A tyrosine near the end of the target's chain meets all three helices of a 64-residue minibinder. The target is a pentapeptide repeat protein from Actinomycetes, and the loops of this site also offer a tryptophan and several charged side chains. All structures here are computed, so every effect on binding is a prediction, not a measurement.

Target sequence: MYKTMPQSWATELAGKDISGKDMSNYDLTDINLEGSICKGCSFRGSMVAWANLKSADFTDADFTNAILSESDLRGATLTRANFTNAYLVPVTASPRQFSESTGWDASNAILYSP

Starting binder: NEEERLLDERFKLMKQARDKFGESEIVKNLQERVDEIEAQAGKELSQEEVLRVLIEVIKETLKQ

Here is the predicted structure of the unmutated complex.
């Protein structure tokens, strides 16, 4: 069962520094985190579908068991982000963005790279 | 570029289908067809060809 996110998260976090925030086990469908700084944030077990994640800094973020389907990661930094058991079908991103991440593999990913 | 335009159109149309039909059998069946077609990316079909097919399939679903 997903927790319901505060309404302020849905539209007010873009561009903000929310590093270390625990967003685990939430339904974050449609969240806008464009340009945010989310270093070390936890999205463990969260529904992160249809999200605008463009240009966000997810250094050291935890996406273990997260569902990111239909999300846009163009320009995002994924250094040391953990995608263990994450579902990435489909996600807009280049495969190169995941080069320093862990847990990502083709069995759970379809990447649209424009 | 053309692929970026097609990707944006696919995303927009798929979101419209989600919003119009919700958690219905229509969306479930659409998702299954979409998954099947997307699995052809980089195999029998290029990314551009996949996106063009998907756009038509989603448009047909939106007519229901």
């Amino acid at each position: 069962m997903y927790k319901t996110m505060p309404q302020s998260w849905a539209t007010e976090l873009a561009g903000k520094d929310i590093s270390g925030k625990d967003m685990s086990n939430y339904d974050l469908t449609d969240i806008n985190l464009e340009g945010s700084i989310c270093k070390g944030c936890s999205f463990r077990g969260s529904m992160v579908a249809w999200a605008n994640l463009k240009s966000a800094d997810f250094t050291d973020a935890d996406f273990t068991n997260a569902i990111l389907s239909e999300s846009d990661l163009r320009g995002a930094t994924l250094t040391r982000a953990n995608f263990t058991n994450a579902y990435l079908v489909p996600v807009t991103a280049s495969p190169r963005q995941f080069s320093e991440s862990t847990g990502w593999d083709a069995s759970n990913a379809i990447l649209y790279s424009p | 570029n053309e692929e970026e335009r097609l990707l944006d159109e696919r995303f927009k149309l798929m979101k419209q289908a989600r919003d119009k039909f919700g958690e219905s059998e229509i969306v479930k069946n659409l998702q299954e067809r979409v998954d099947e077609i997307e699995a052809q990316a980089g195999k029998e079909l290029s990314q551009e060809e996949v996106l063009r097919v998907l756009i038509e399939v989603i448009k047909e679903t939106l007519k229901q």

Binder E38, on helix 2, lies against that tyrosine, target Y112, and hydrogen-bonds to it. Can the E38R mutant out-bind the starting design?

Prediction: No, it falls short. The model cannot place it reliably, but the longer, positive arginine may be a poor substitute for a hydrogen-bond acceptor.

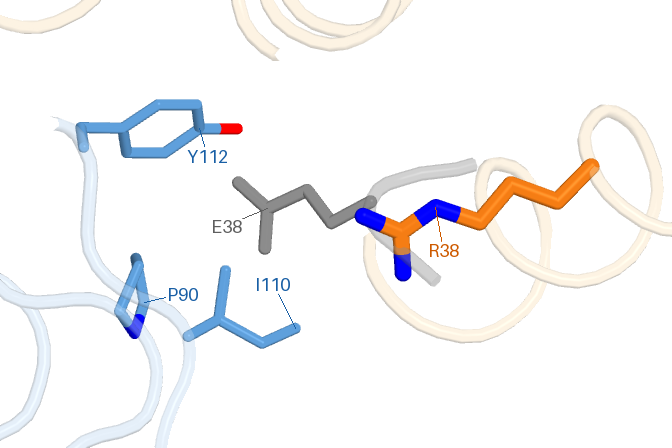
E38R overlaid on the earlier pose, with the old side chain gray, the new one orange, and target P90, I110 and Y112 blue. In every panel, a dashed line is a polar contact in that particular model; a bond that most other predictions lack is treated as absent in the text.

On helix 1, binder L7 touches target T92, Y112 and P114, while binder R10 salt-bridges target E70 and leans on Y112. With L7I and R10Q, is binding tightened or loosened?

Prediction: Loosened, by the look of it. No dependable pose emerges. Losing the charge pair could be responsible, as could isoleucine's different branching.

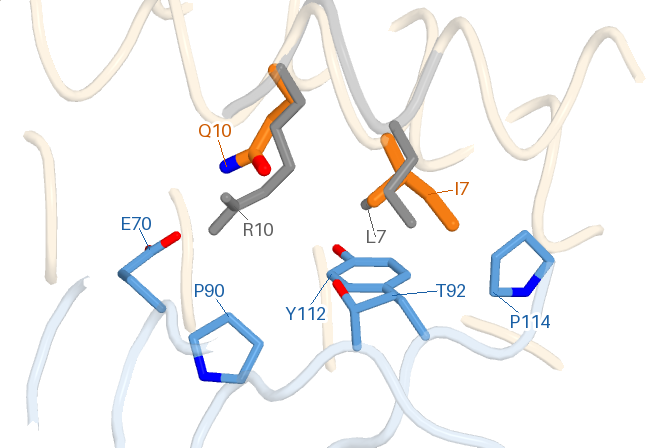
L7I and R10Q overlaid on the earlier pose, near target E70, P90, T92, Y112 and P114.

Binder E4 pairs with target R74 and touches P114; binder R18 pairs with target D30 and touches W50. Do E4S and R18M make the binder stick better?

Prediction: No, they make binding worse. The new contacts are uncertain, though neither neutral replacement can keep a salt bridge.

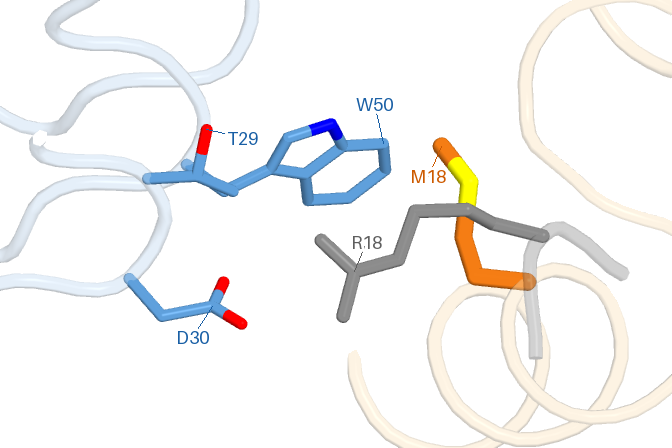
R18M overlaid on the earlier pose, near target T29, D30 and W50.

E38V puts a small hydrophobic residue where glutamate hydrogen-bonds to target Y112. Can this mutant beat the starting design?

Prediction: No, it binds less well. Its placement is unresolved. Like arginine, valine has no side-chain acceptor to offer the tyrosine's hydroxyl, which may explain both results.

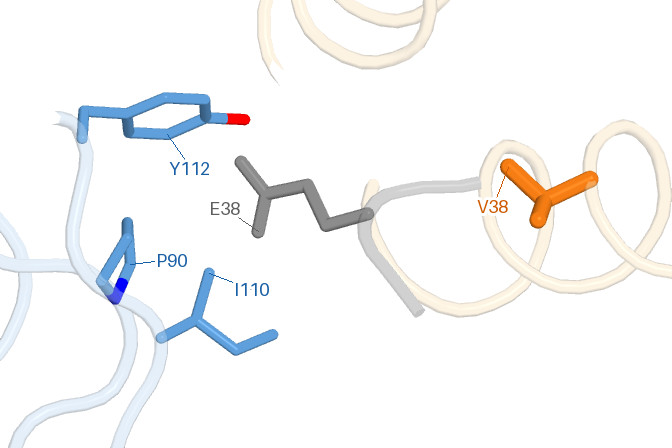
E38V overlaid on the earlier pose, near target P90, I110 and Y112.

Binder M14 rests on target W50, and binder R10 contacts target E70 and Y112. Do R10Y and M14L tighten or loosen binding?

Prediction: They appear to loosen it. The model settles on no clear arrangement. Tyrosine gives up the charge, and leucine may fit the tryptophan less well than flexible methionine.

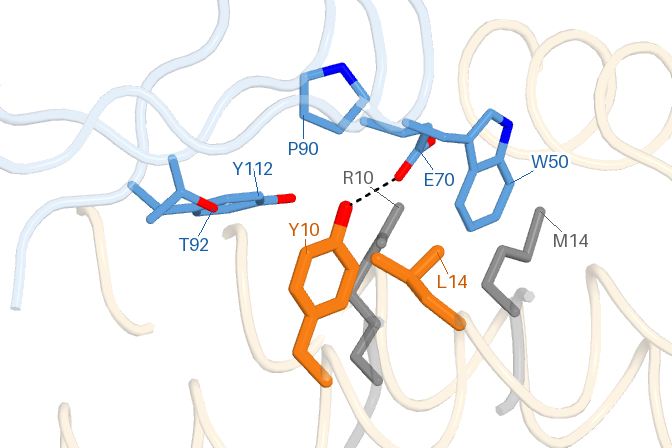
R10Y and M14L with target W50, E70, P90, T92 and Y112.

Binder L51, on helix 3, sits against target Y112. Does L51I improve the binder's hold?

Prediction: No, it weakens it. There is no trustworthy pose to show why. Since the two residues are the same size, shape or helix preference probably matters.

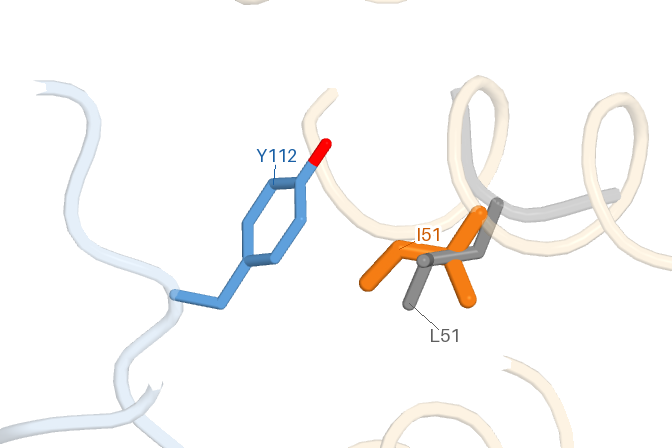
L51I with target Y112.

Binder L54, also on helix 3, only grazes target Y112. Can L54Q out-bind the starting design?

Prediction: Yes, it can, and it becomes the best design so far. Q54 hydrogen-bonds to target Y112, apparently taking over from binder E38, which loses contact with it. Elsewhere, binder K15 gains a hydrogen bond to the backbone of target W50, and binder E23 comes against the same tryptophan.

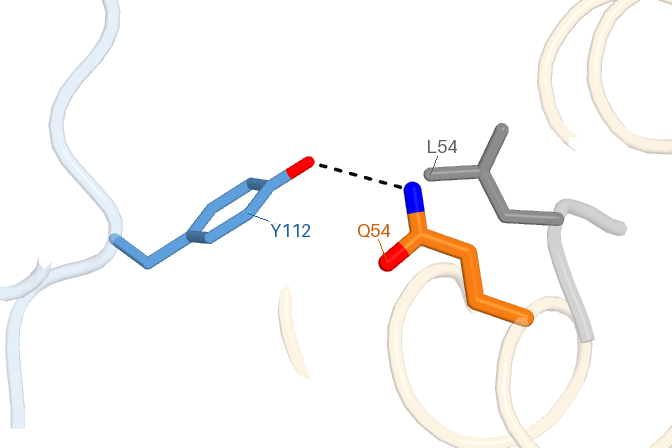
L54Q with target Y112.

Binder K15, on helix 1, now salt-bridges target D30, besides touching W50 and bonding to its backbone. With K15I, is binding tightened or loosened?

Prediction: Greatly loosened, by the look of it. The mutant has no reliable pose, plausibly because isoleucine can make neither polar interaction.

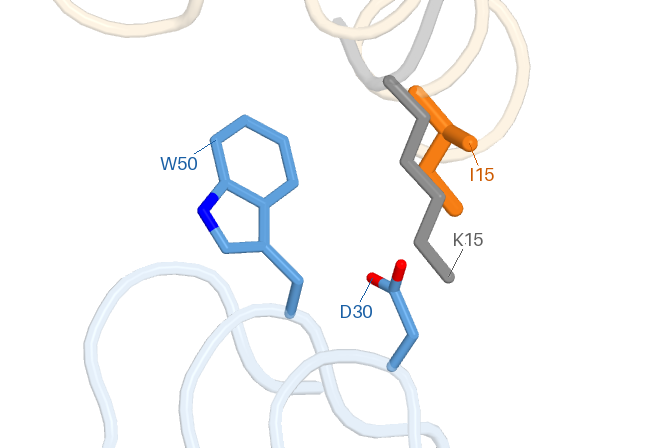
K15I with target D30 and W50.

Binder R10 spans target E70 and Y112, much as binder R18 spans target D30 and W50. Do R10I and R18W help the binder stick?

Prediction: No, they make binding far worse. The bound geometry is unclear, but hydrophobic bulk seems unable to make up for the salt bridges.

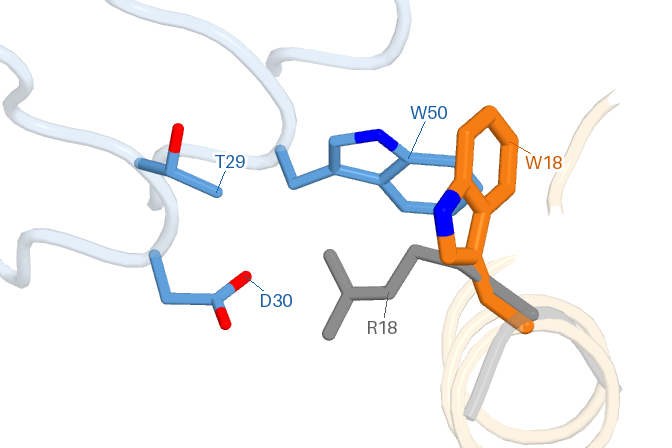
R18W overlaid on the earlier pose, near target T29, D30 and W50.

R10V replaces the partner of target E70 and Y112, and M14L alters a contact with target W50. Can this mutant outdo the best design so far?

Prediction: No, it falls far short. It cannot be placed with confidence. The missing charge is again a suspect, although leucine's share cannot be separated out.

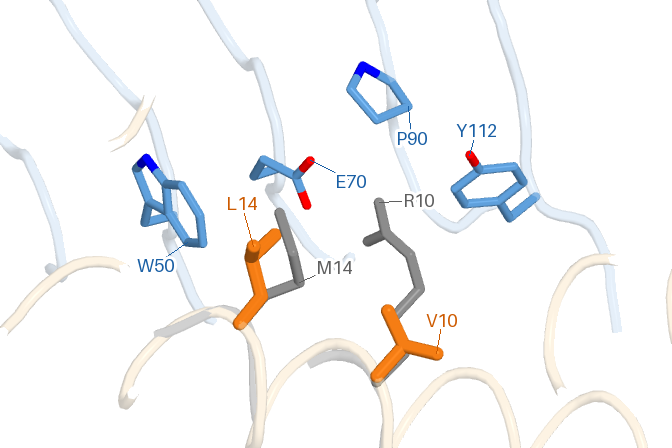
R10V and M14L overlaid on the earlier pose, near target W50, E70, P90 and Y112.

Early in helix 1, binder E3 brushes target S113 and P114, and binder E4 now touches only P114. Do E3Q and E4D tighten or loosen binding?

Prediction: They seem to tighten it greatly, and both are carried forward. Q3 settles against target P114, while D4 forms a salt bridge and a backbone hydrogen bond with target R74. The shorter acid may position its charge better, though either substitution could contribute.

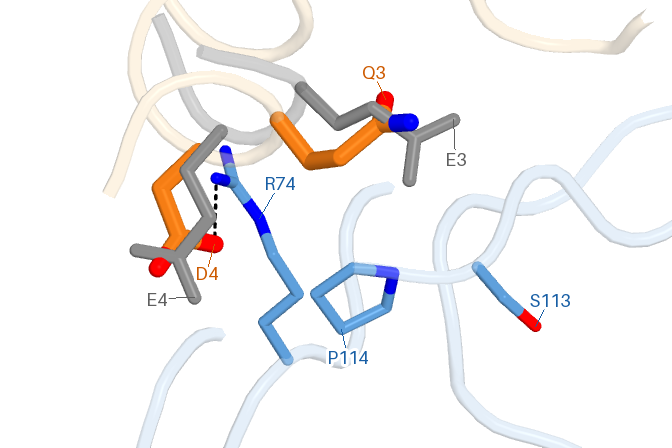
E3Q and E4D with target R74, S113 and P114.

Binder E23, on helix 2, touches and hydrogen-bonds to target W50. Does E23W make the binder stick better?

Prediction: No, binding stays roughly where it was, and E23 is retained. W23 spreads over target A49, W50, S69 and E70, and binder L51 regains contact with target Y112. The added packing may merely offset the lost hydrogen bond.

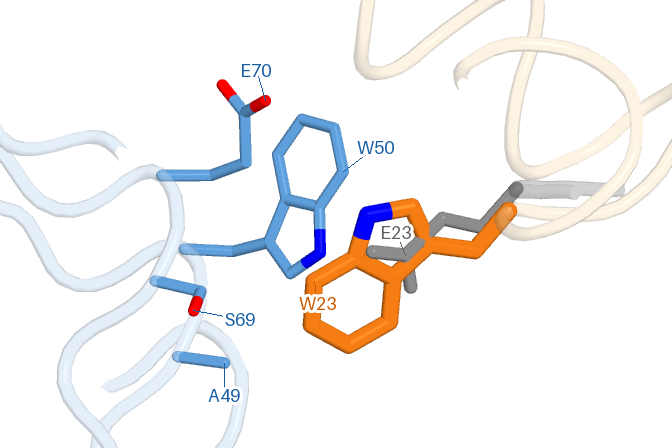
E23W with target A49, W50, S69 and E70.

Binder L7 now nestles among target R74, T92 and P114. Can L7V out-bind the best design so far?

Prediction: No, it is far weaker. V7 reaches only target R74, binder Q3 loses target P114, and binder Q47 loses target Y112 and its bond to the S113 backbone. Valine is probably too short to support the target's tail.

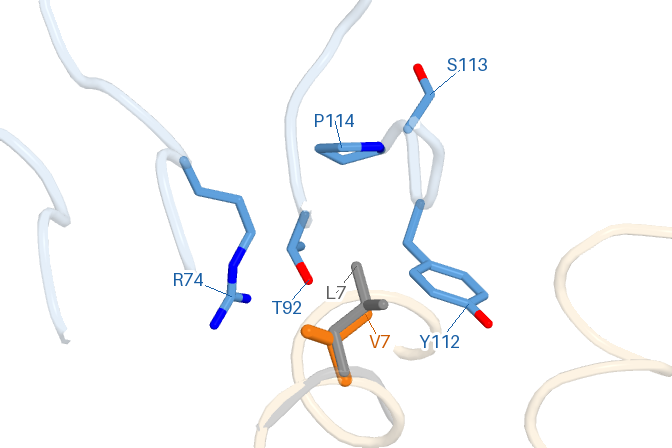
L7V with target R74, T92, Y112, S113 and P114.

Binder N1, in the opening loop, has no lasting target contact, while F11 on helix 1 touches target W50, N52 and D72. With N1D and F11I, is binding tightened or loosened?

Prediction: Tightened, by the look of it, so both are kept. D1 still has no steady partner, and I11 touches only target D72. Binder L7 and L51 regain target Y112, but the backbone hydrogen bond between binder D4 and target R74 disappears, as do salt bridges from binder D8 to target K54 and binder K15 to target D30. A smaller residue at 11 may let the helices seat better, but these mixed changes do not clearly explain the gain.

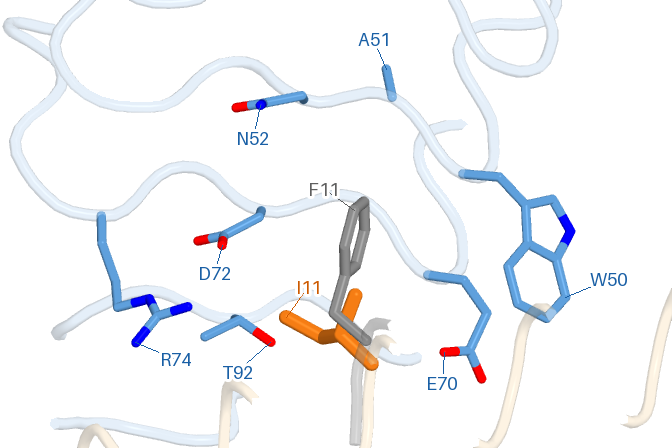
F11I with target W50, A51, N52, E70, D72, R74 and T92.

Binder R18 still pairs with target D30 and lies against W50. Does R18I give a better grip?

Prediction: No, it makes binding far worse. No convincing pose is found. This lone substitution suggests that arginine's charge and reach matter here, consistent with the mutants carrying methionine or tryptophan.

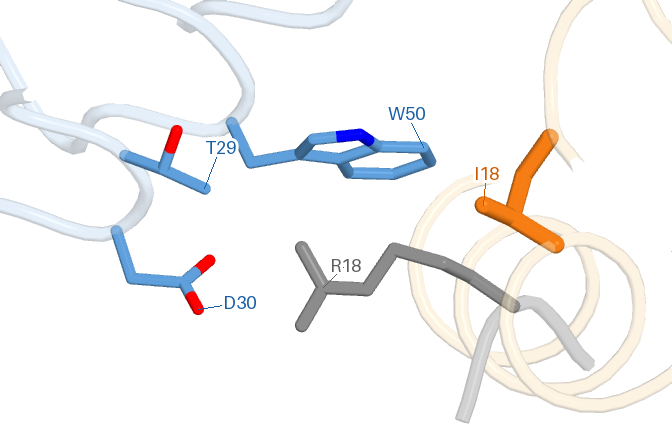
R18I with target T29, D30 and W50.

Binder Q47, on helix 3, touches target Y112 and S113 and hydrogen-bonds to the latter's backbone; binder R10 still contacts target E70 and Y112. Can R10F with Q47D beat the best design so far?

Prediction: No, it falls far short. Its contacts cannot be read reliably. Phenylalanine forfeits the salt bridge, and aspartate may not reach the backbone.

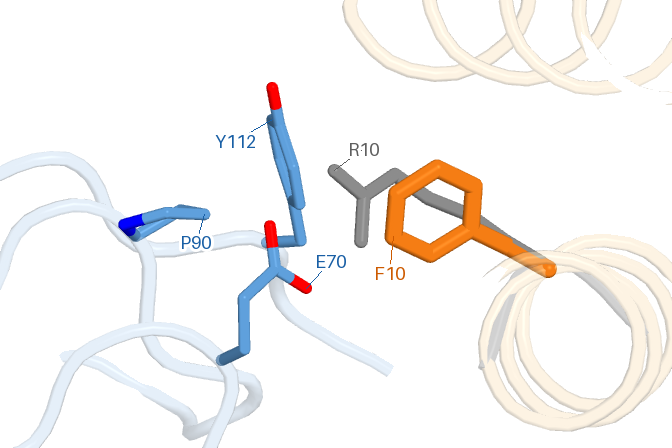
R10F overlaid on the earlier pose, near target E70, P90 and Y112.

The best design overall carries N1D, E3Q, E4D, F11I and L54Q. Its interface is modelled with confidence, and it is predicted to bind far better than the start.

Final binder: DEQDRLLDERIKLMKQARDKFGESEIVKNLQERVDEIEAQAGKELSQEEVLRVQIEVIKETLKQ

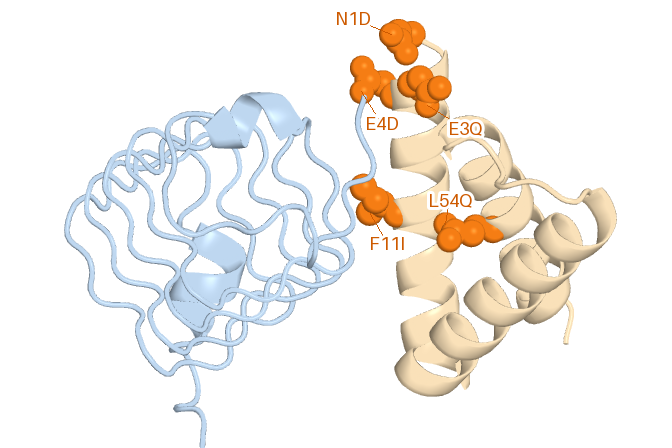
The final complex, with the target pale blue, the binder pale orange, and side chains that differ from the start as orange spheres.

For this target, the predictions favor matched charges along binder helix 1: D4 and D8 for target R74, R10 for target E70, and R18 for target D30. Both arginines also lie against aromatic residues. Around target W50, they favor long, flexible binder side chains, namely M14, K15 and R18, with either glutamate or tryptophan at 23. Isoleucine serves at binder position 11, at least alongside D1.

At the target's tail, Y112 to P114, the favored binder residues are leucines at 7 and 51 for packing, glutamines at 47 and 54 for hydrogen bonds, and Q3 beside the proline. The predictions argue against shortening L7, changing the branching of L51, or making K15 or R18 hydrophobic. Replacing R10 also looks risky, although it is only ever changed together with another residue.